Helix by helix: redesigning a small binder against flagellar assembly protein H

The target was flagellar assembly protein H from Nitrincola, possibly one domain of the full protein.

Target sequence: MISADDEERRLAFVRQRAMHDEATLLKEAREGGFEQGIAQGLEKGRQAQMSETALKLIVRTEMDDVMIAELSGLSVGQVEQLRLKANH

Starting binder, 92 residues: SREEELIDLLRSLFRVLMEALAEDSEEAEAFKEDFEDFLERVEEEGPDGHDPDFDIDELLDFLDYFFNRFSPKDPRIRRAVIREFRKILQLL

Computed backbone of the complex, before any changes:
Amino acid sequence: MISADDEERRLAFVRQRAMHDEATLLKEAREGGFEQGIAQGLEKGRQAQMSETALKLIVRTEMDDVMIAELSGLSVGQVEQLRLKANH
Amino acid sequence: SREEELIDLLRSLFRVLMEALAEDSEEAEAFKEDFEDFLERVEEEGPDGHDPDFDIDELLDFLDYFFNRFSPKDPRIRRAVIREFRKILQLL
């Protein structure tokens, strides 16, 4: 039976070899915009997480929009729009 | 590790909450005990990938209760609680 430590070591080896091949692909992707696409996806993921957090605060707490904006990272206006949608 | 960082941030939040509730009241003591029990559950099982006992909804319930029941008058205390909680949200 493969232990968690053996699995971790195997993944690290695969990751190191993939990094070498990835360096070659990344040179090509930099000129082709692949790296920019990854950055845009991460930004959308962060905004989606902030919206999900704000919605949980709206539904589960009595916090005001200013505090929710501060906790979630959204603007107050974004929290206001989410609250309007949650009331439907 | 991320798990250790989360636990450290939860401990920091607990310390700020303890300072905010330095008053002797049965309600404040019950809140501190309940939050300490929550923190102990997270520390015992950890927020690992399979069965973490950490539930952000439970943490949100504690914070909602704190702000609505104790209503800290000192805005510095309010900001300190928000700052610690935001660090946790940014980690997740």
């Amino acid at each position: 039976m493969i232990s968690a430590d053996d699995e971790e070591r195997r993944l690290a080896f695969v990751r190191q070899r993939a990094m070498h091949d990835e360096a070659t692909l990344l040179k090509e992707a930099r000129e082709g915009g692949f790296e920019q696409g990854i950055a845009q996806g991460l930004e959308k993921g962060r905004q989606a997480q902030m919206s999900e957090t704000a919605l949980k605060l709206i539904v589960r707490t009595e916090m005001d929009d200013v505090m929710i904006a501060e906790l979630s990272g959204l603007s107050v206006g974004q929290v206001e729009q989410l609250r309007l949608k949650a009331n439907h | 590790s991320r798990e250790e960082e989360l636990i450290d941030l939860l401990r920091s939040l607990f310390r700020v909450l303890m300072e905010a509730l330095a008053e002797d009241s049965e309600e404040a003591e019950a809140f501190k005990e309940d939050f300490e029990d929550f923190l102990e559950r997270v520390e015992e099982e950890g927020p690992d990938g399979h069965d973490p006992d950490f539930d952000i909804d439970e943490l949100l319930d504690f914070l909602d209760y704190f702000f609505n029941r104790f209503s800290p008058k000192d805005p510095r205390i309010r900001r300190a609680v928000i700052r610690e909680f935001r660090k946790i949200l940014q980690l997740l």

The structures described here are computed models, and the effect of each replacement was inferred from how a structure prediction model scored the interface; nothing was measured.

The first design carried I56W, near the start of the binder's third helix. Its predicted affinity stayed about level with that of the starting binder, so the starting binder remained the incumbent. The model had not settled on a reliable placement for the incumbent, and it did no better with W56, so no contact can be credited to either side chain. Trading a mid-sized greasy residue for a large aromatic one apparently offered no clear advantage.

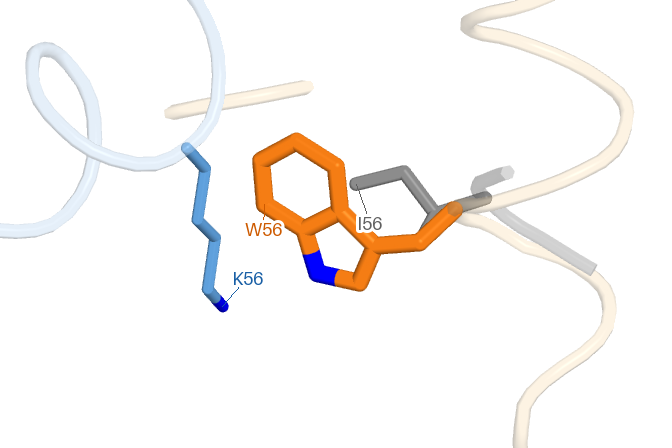
Close-up of I56W, with the old side chain in gray, the new one in orange and the target's K56 in blue, the old binder being laid onto the new pose. Only one of the repeated predictions is pictured each time, with dashes for its possible hydrogen bonds; a bond that most other predictions lack is treated as absent in the text.

Next came F85D, in the binder's fourth helix. The modelled interface deteriorated, and F85 was kept. Neither version was placed reliably enough to show what residue 85 touched. A likely reason for the loss is that a small, charged aspartate cannot replace the greasy bulk of phenylalanine, whether that bulk serves the binder's own fold or the target.

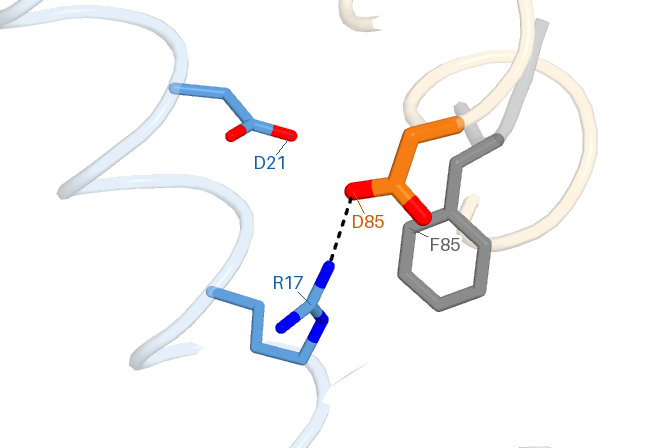
Close-up of F85D beside the target's R17 and D21, with the old binder laid onto the new pose.

The third design tested R78F, also in the fourth helix. This replacement was predicted to diminish binding, and the incumbent stood. With no dependable pose before or after, the contacts do not explain the result. What certainly changed was the chemistry: a long, positively charged side chain gave way to an uncharged aromatic ring, and the missing charge may have been the cost.

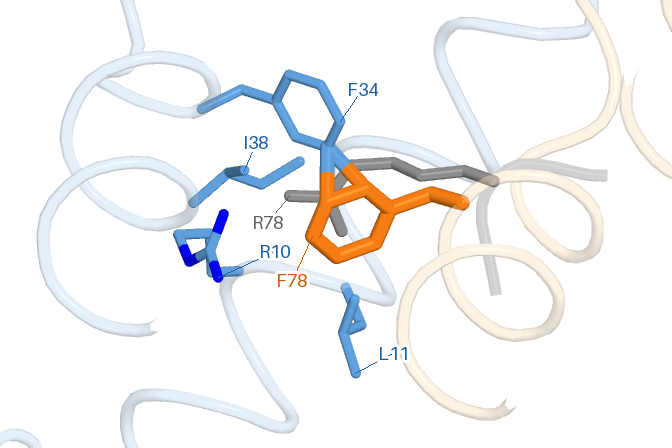
Close-up of R78F beside the target's R10, L11, F34 and I38, with the old binder laid onto the new pose.

D64K moved the work back to the third helix. The predicted effect was negative, so D64 stayed. The model gave no trustworthy contacts for either residue. The swap turned a negative charge into a positive one on a longer chain, and that reversal is the simplest candidate for the loss.

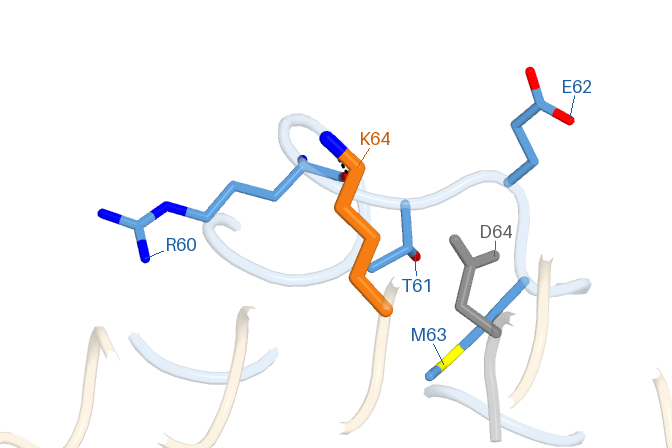
Close-up of D64K beside the target's R60, T61, E62 and M63.

Another charge reversal followed, this time R86E in the fourth helix. Predicted affinity fell, and the replacement was dropped. Contacts at residue 86 could not be read in either model. The result is consistent with a preference for positive charge here, though one replacement could not separate the loss of arginine from the arrival of glutamate.

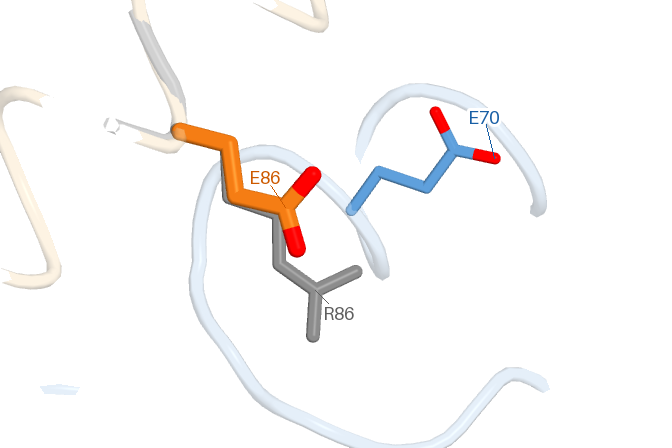
Close-up of R86E beside the target's E70, with the old binder laid onto the new pose.

D57W placed a bulky aromatic side chain on the third helix where a small acid had been. It brought a predicted loss, and the incumbent went forward unchanged. The binding pose was again too uncertain to assign partners to D57 or W57. The replacement removed a negative charge and added considerable bulk, and either change could have done the harm.

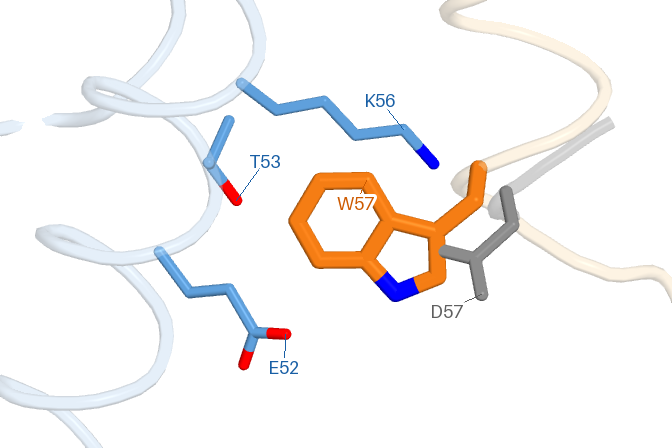
Close-up of D57W beside the target's E52, T53 and K56, with the old binder laid onto the new pose.

R86Y returned to the fourth helix with an uncharged aromatic residue in place of arginine. The modelled interface deteriorated once more, and R86 was retained. No reliable contacts were available to explain why. Still, tyrosine and glutamate had now both failed to substitute for arginine, and what they share is the absence of its positive charge.

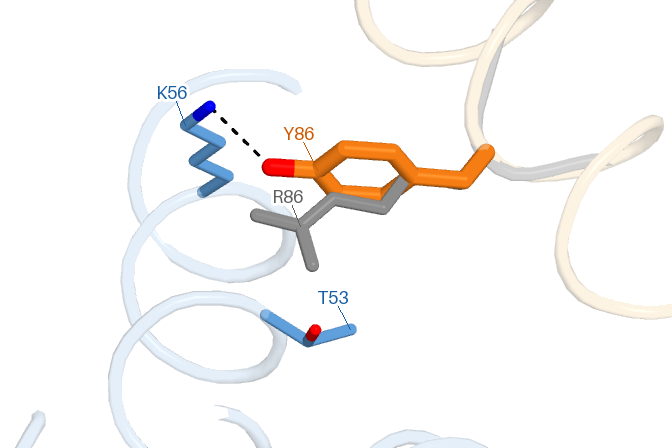
Close-up of R86Y beside the target's T53 and K56, with the old binder laid onto the new pose.

F67S, in the third helix, exchanged a large aromatic side chain for a small polar one. Predicted binding was essentially unchanged, and the incumbent kept F67. That is a surprisingly mild response to so large a loss of greasy surface. Because neither pose could be trusted, it may say little about what F67 would do in a well-defined interface.

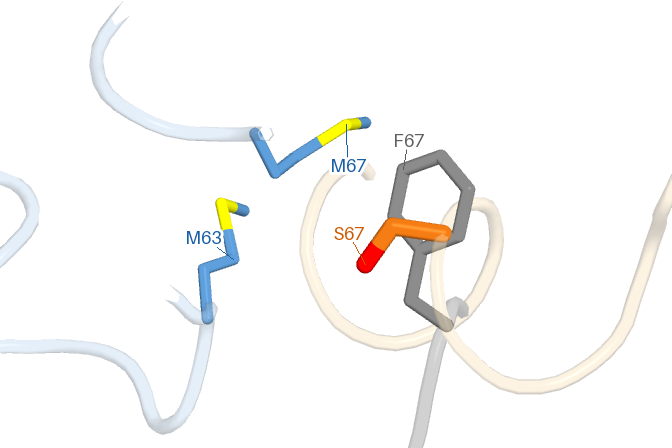
Close-up of F67S beside the target's M63 and M67.

D61W put tryptophan at another acidic position of the third helix. The predicted effect was neutral, and D61 stayed in place. The incumbent offered no readable contact for D61, while in the new model W61 held no lasting contact with the target. An aromatic ring that finds no partner has little to contribute, which fits the flat result.

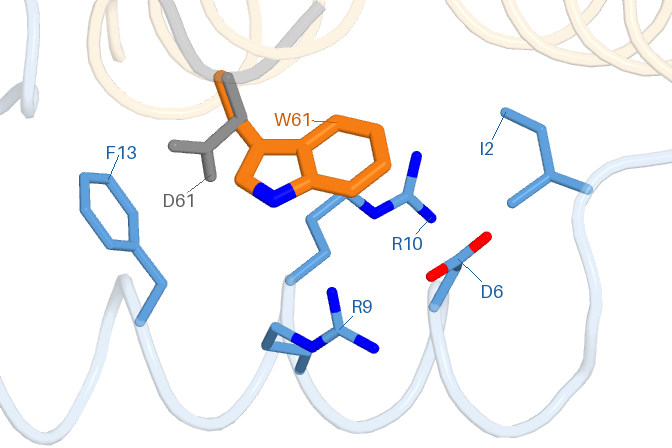
Close-up of D61W beside the target's I2, D6, R9, R10 and F13, with the old binder laid onto the new pose.

D64S revisited residue 64, swapping the acid for a small neutral side chain. Predicted affinity held about steady, and the incumbent was not replaced. The contacts remained unresolved. Serine lacks the negative charge of aspartate yet cost nothing noticeable, which suggests that the earlier trouble with lysine came from what it added, not simply from the missing acid.

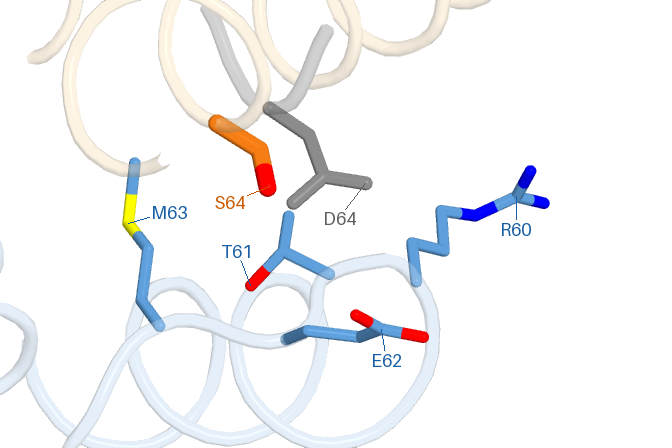
Close-up of D64S beside the target's R60, T61, E62 and M63.

I82Y, in the fourth helix, replaced a compact greasy side chain with a larger aromatic one carrying a hydroxyl group. A predicted loss followed, so I82 was kept. No dependable contact was modelled at this position in either version. The extra size or the added polarity of tyrosine may have been unwelcome, but the models could not tell which.

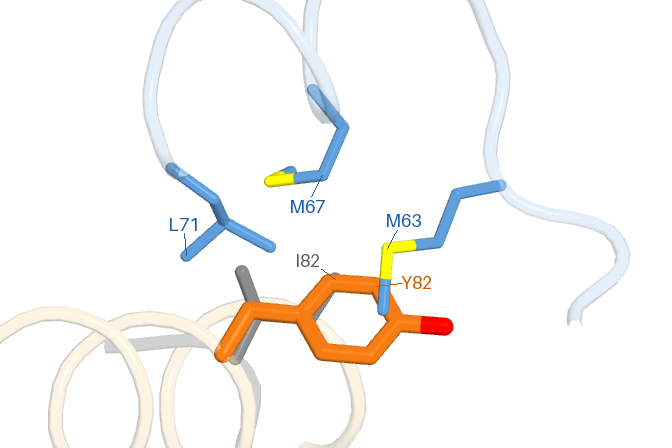
Close-up of I82Y beside the target's M63, M67 and L71, with the old binder laid onto the new pose.

L92W changed the binder's final residue, which lies in a loop beyond the fourth helix. The modelled interface neither improved nor deteriorated appreciably, and L92 remained. Neither side chain had a contact that could be relied on, so there was no sign that extra aromatic surface at the chain's end found anything to grip.

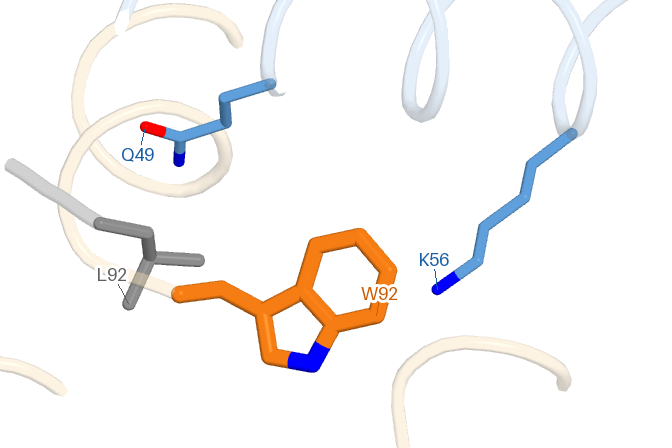
Close-up of L92W beside the target's Q49 and K56.

D64E kept the negative charge at residue 64 but lengthened the side chain. The prediction barely moved, and D64 was retained. The pose was still unresolved. Together with the serine result, this suggested that residue 64 tolerates either a longer acid or a small neutral group, and that lysine's positive charge was the likelier problem.

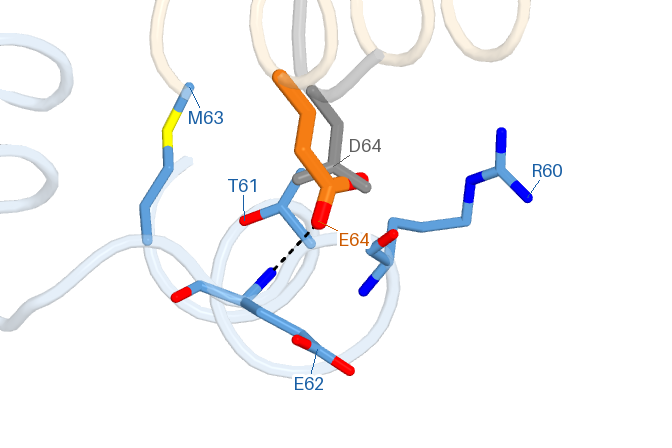
Close-up of D64E beside the target's R60, T61, E62 and M63.

I56K returned to the position where tryptophan had been tried, now with a long, positively charged side chain. The modelled interface improved, and this design became the incumbent. Contacts could now be read at this position, but the one that stood out was unfavorable: the binder's K56 lay close to the target's K56, and like charges repel. The listed contact therefore does not explain the gain. Lysine's flexible, water-friendly chain may simply suit this spot better than a greasy one.

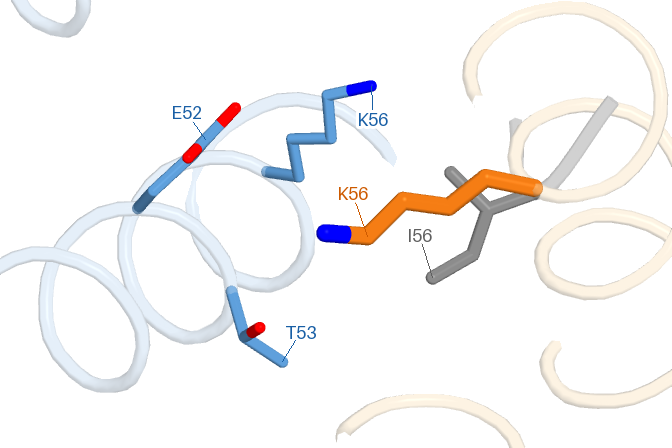
Close-up of I56K beside the target's E52, T53 and K56.

L60I, one helical turn further along the third helix, was built on the design carrying K56. It was predicted to boost binding and became the new incumbent. L60 had packed against the target's K56 and L57; I60 kept both and also reached the target's R60. Elsewhere, the binder's F67 lost its packing against the target's M63. Leucine and isoleucine are equally greasy and equal in size, so the branched shape of isoleucine probably made the difference.

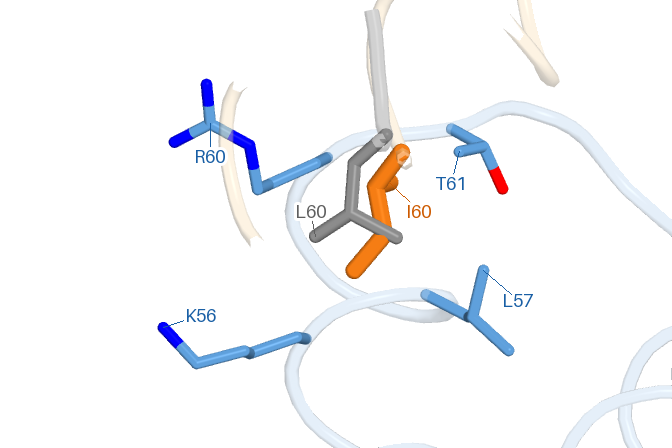
Close-up of L60I beside the target's K56, L57, R60 and T61.

L63A then trimmed a side chain in the same helix, on the design carrying K56 and I60. Predicted affinity rose, and A63 was carried forward. L63 had packed against the target's M63 and L71, whereas A63 kept only a slight touch on M63. Since direct contact was lost, the gain must have come from somewhere else; one possibility is that the smaller residue relieved crowding and let the helices sit more comfortably.

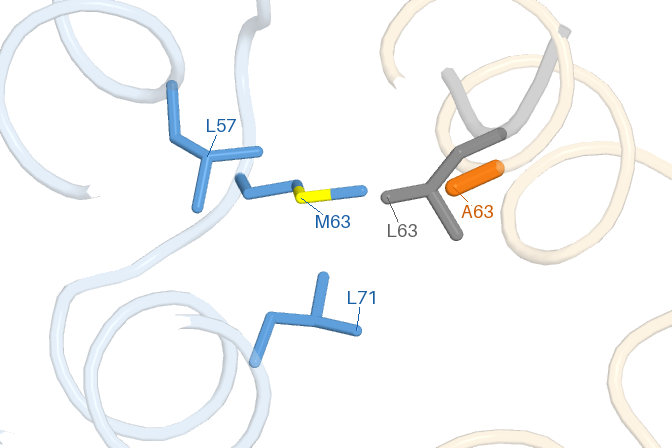
Close-up of L63A beside the target's L57, M63 and L71.

N68K added a positive charge towards the end of the third helix. Its predicted effect was negligible, and the incumbent kept N68. Neither N68 nor K68 held a lasting contact with the target. A side chain with no partner has little direct influence on the interface, and the result agrees with that.

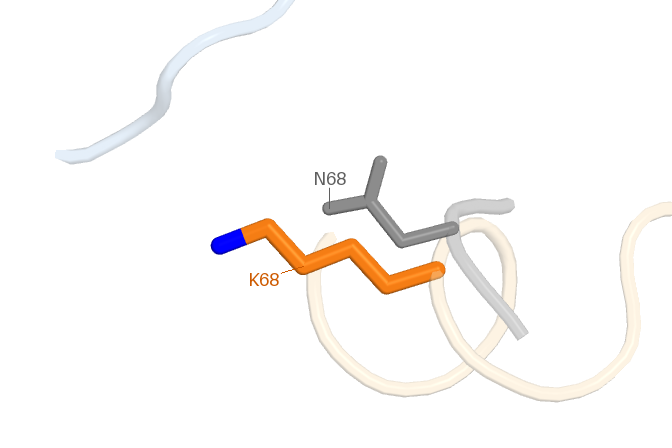
Close-up of N68K, with no target residue near enough to be drawn.

The overall best was therefore the design carrying I56K, L60I and L63A. Its predicted binding was far better than that of the starting binder, and its modelled pose was confident.

Final binder: SREEELIDLLRSLFRVLMEALAEDSEEAEAFKEDFEDFLERVEEEGPDGHDPDFDKDELIDFADYFFNRFSPKDPRIRRAVIREFRKILQLL

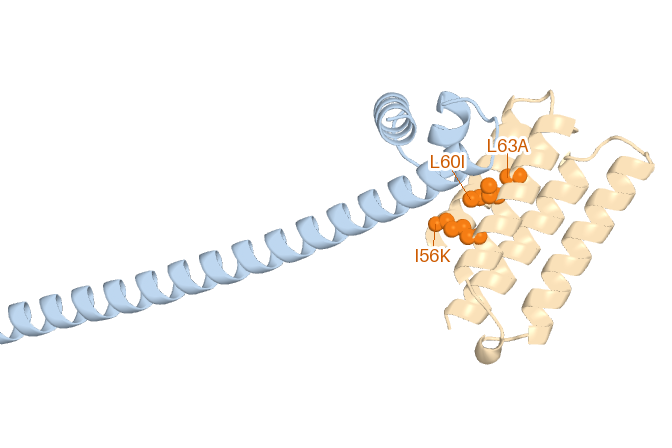
The whole final complex, with the target in pale blue, the binder in pale orange and the side chains that differ from the start as orange spheres.

What the predictions favor is a two-helix grip on the target's stretch from Q49 to G73. On the binder's third helix, acids suit the target's basic patch: in the final model D57 forms salt bridges with the target's K56 and R60, and D61 forms one with R60. Tryptophan was predicted to be harmful at 57 but neutral at 61, so the case for an acid is firmer at 57. Residue 56 favored lysine over isoleucine, while tryptophan matched isoleucine; the final model shows the binder's K56 hydrogen bonding to the target's T53. Residue 60 wants a branched greasy side chain, packed against the target's K56, L57 and R60, and residue 63 wants a small one. Residue 64 accepted aspartate, glutamate or serine, but not lysine. F67 packs on the target's M67, although its value was tested only before the pose became clear.

On the fourth helix, arginine is favored at 78, where it forms a salt bridge with the target's E70, and at 86, where its side chain hydrogen bonds to the backbone of E70 and packs on L71. I82 should stay compact and greasy against the target's M67, E70 and L71. L89, never varied, packs on the target's T53 and L71, while its backbone hydrogen bonds to Q49. F85 touches no target residue in the final model, yet aspartate there was predicted to be costly, so it probably supports the binder's own fold.

The things to avoid are losing the arginines at 78 and 86, placing lysine at 64, and adding aromatic bulk at 57 or 82. One blemish remains to be tested: the binder's D53 sits close to the target's E52, where two negative charges should repel, so a neutral or positive side chain there would be a reasonable next design.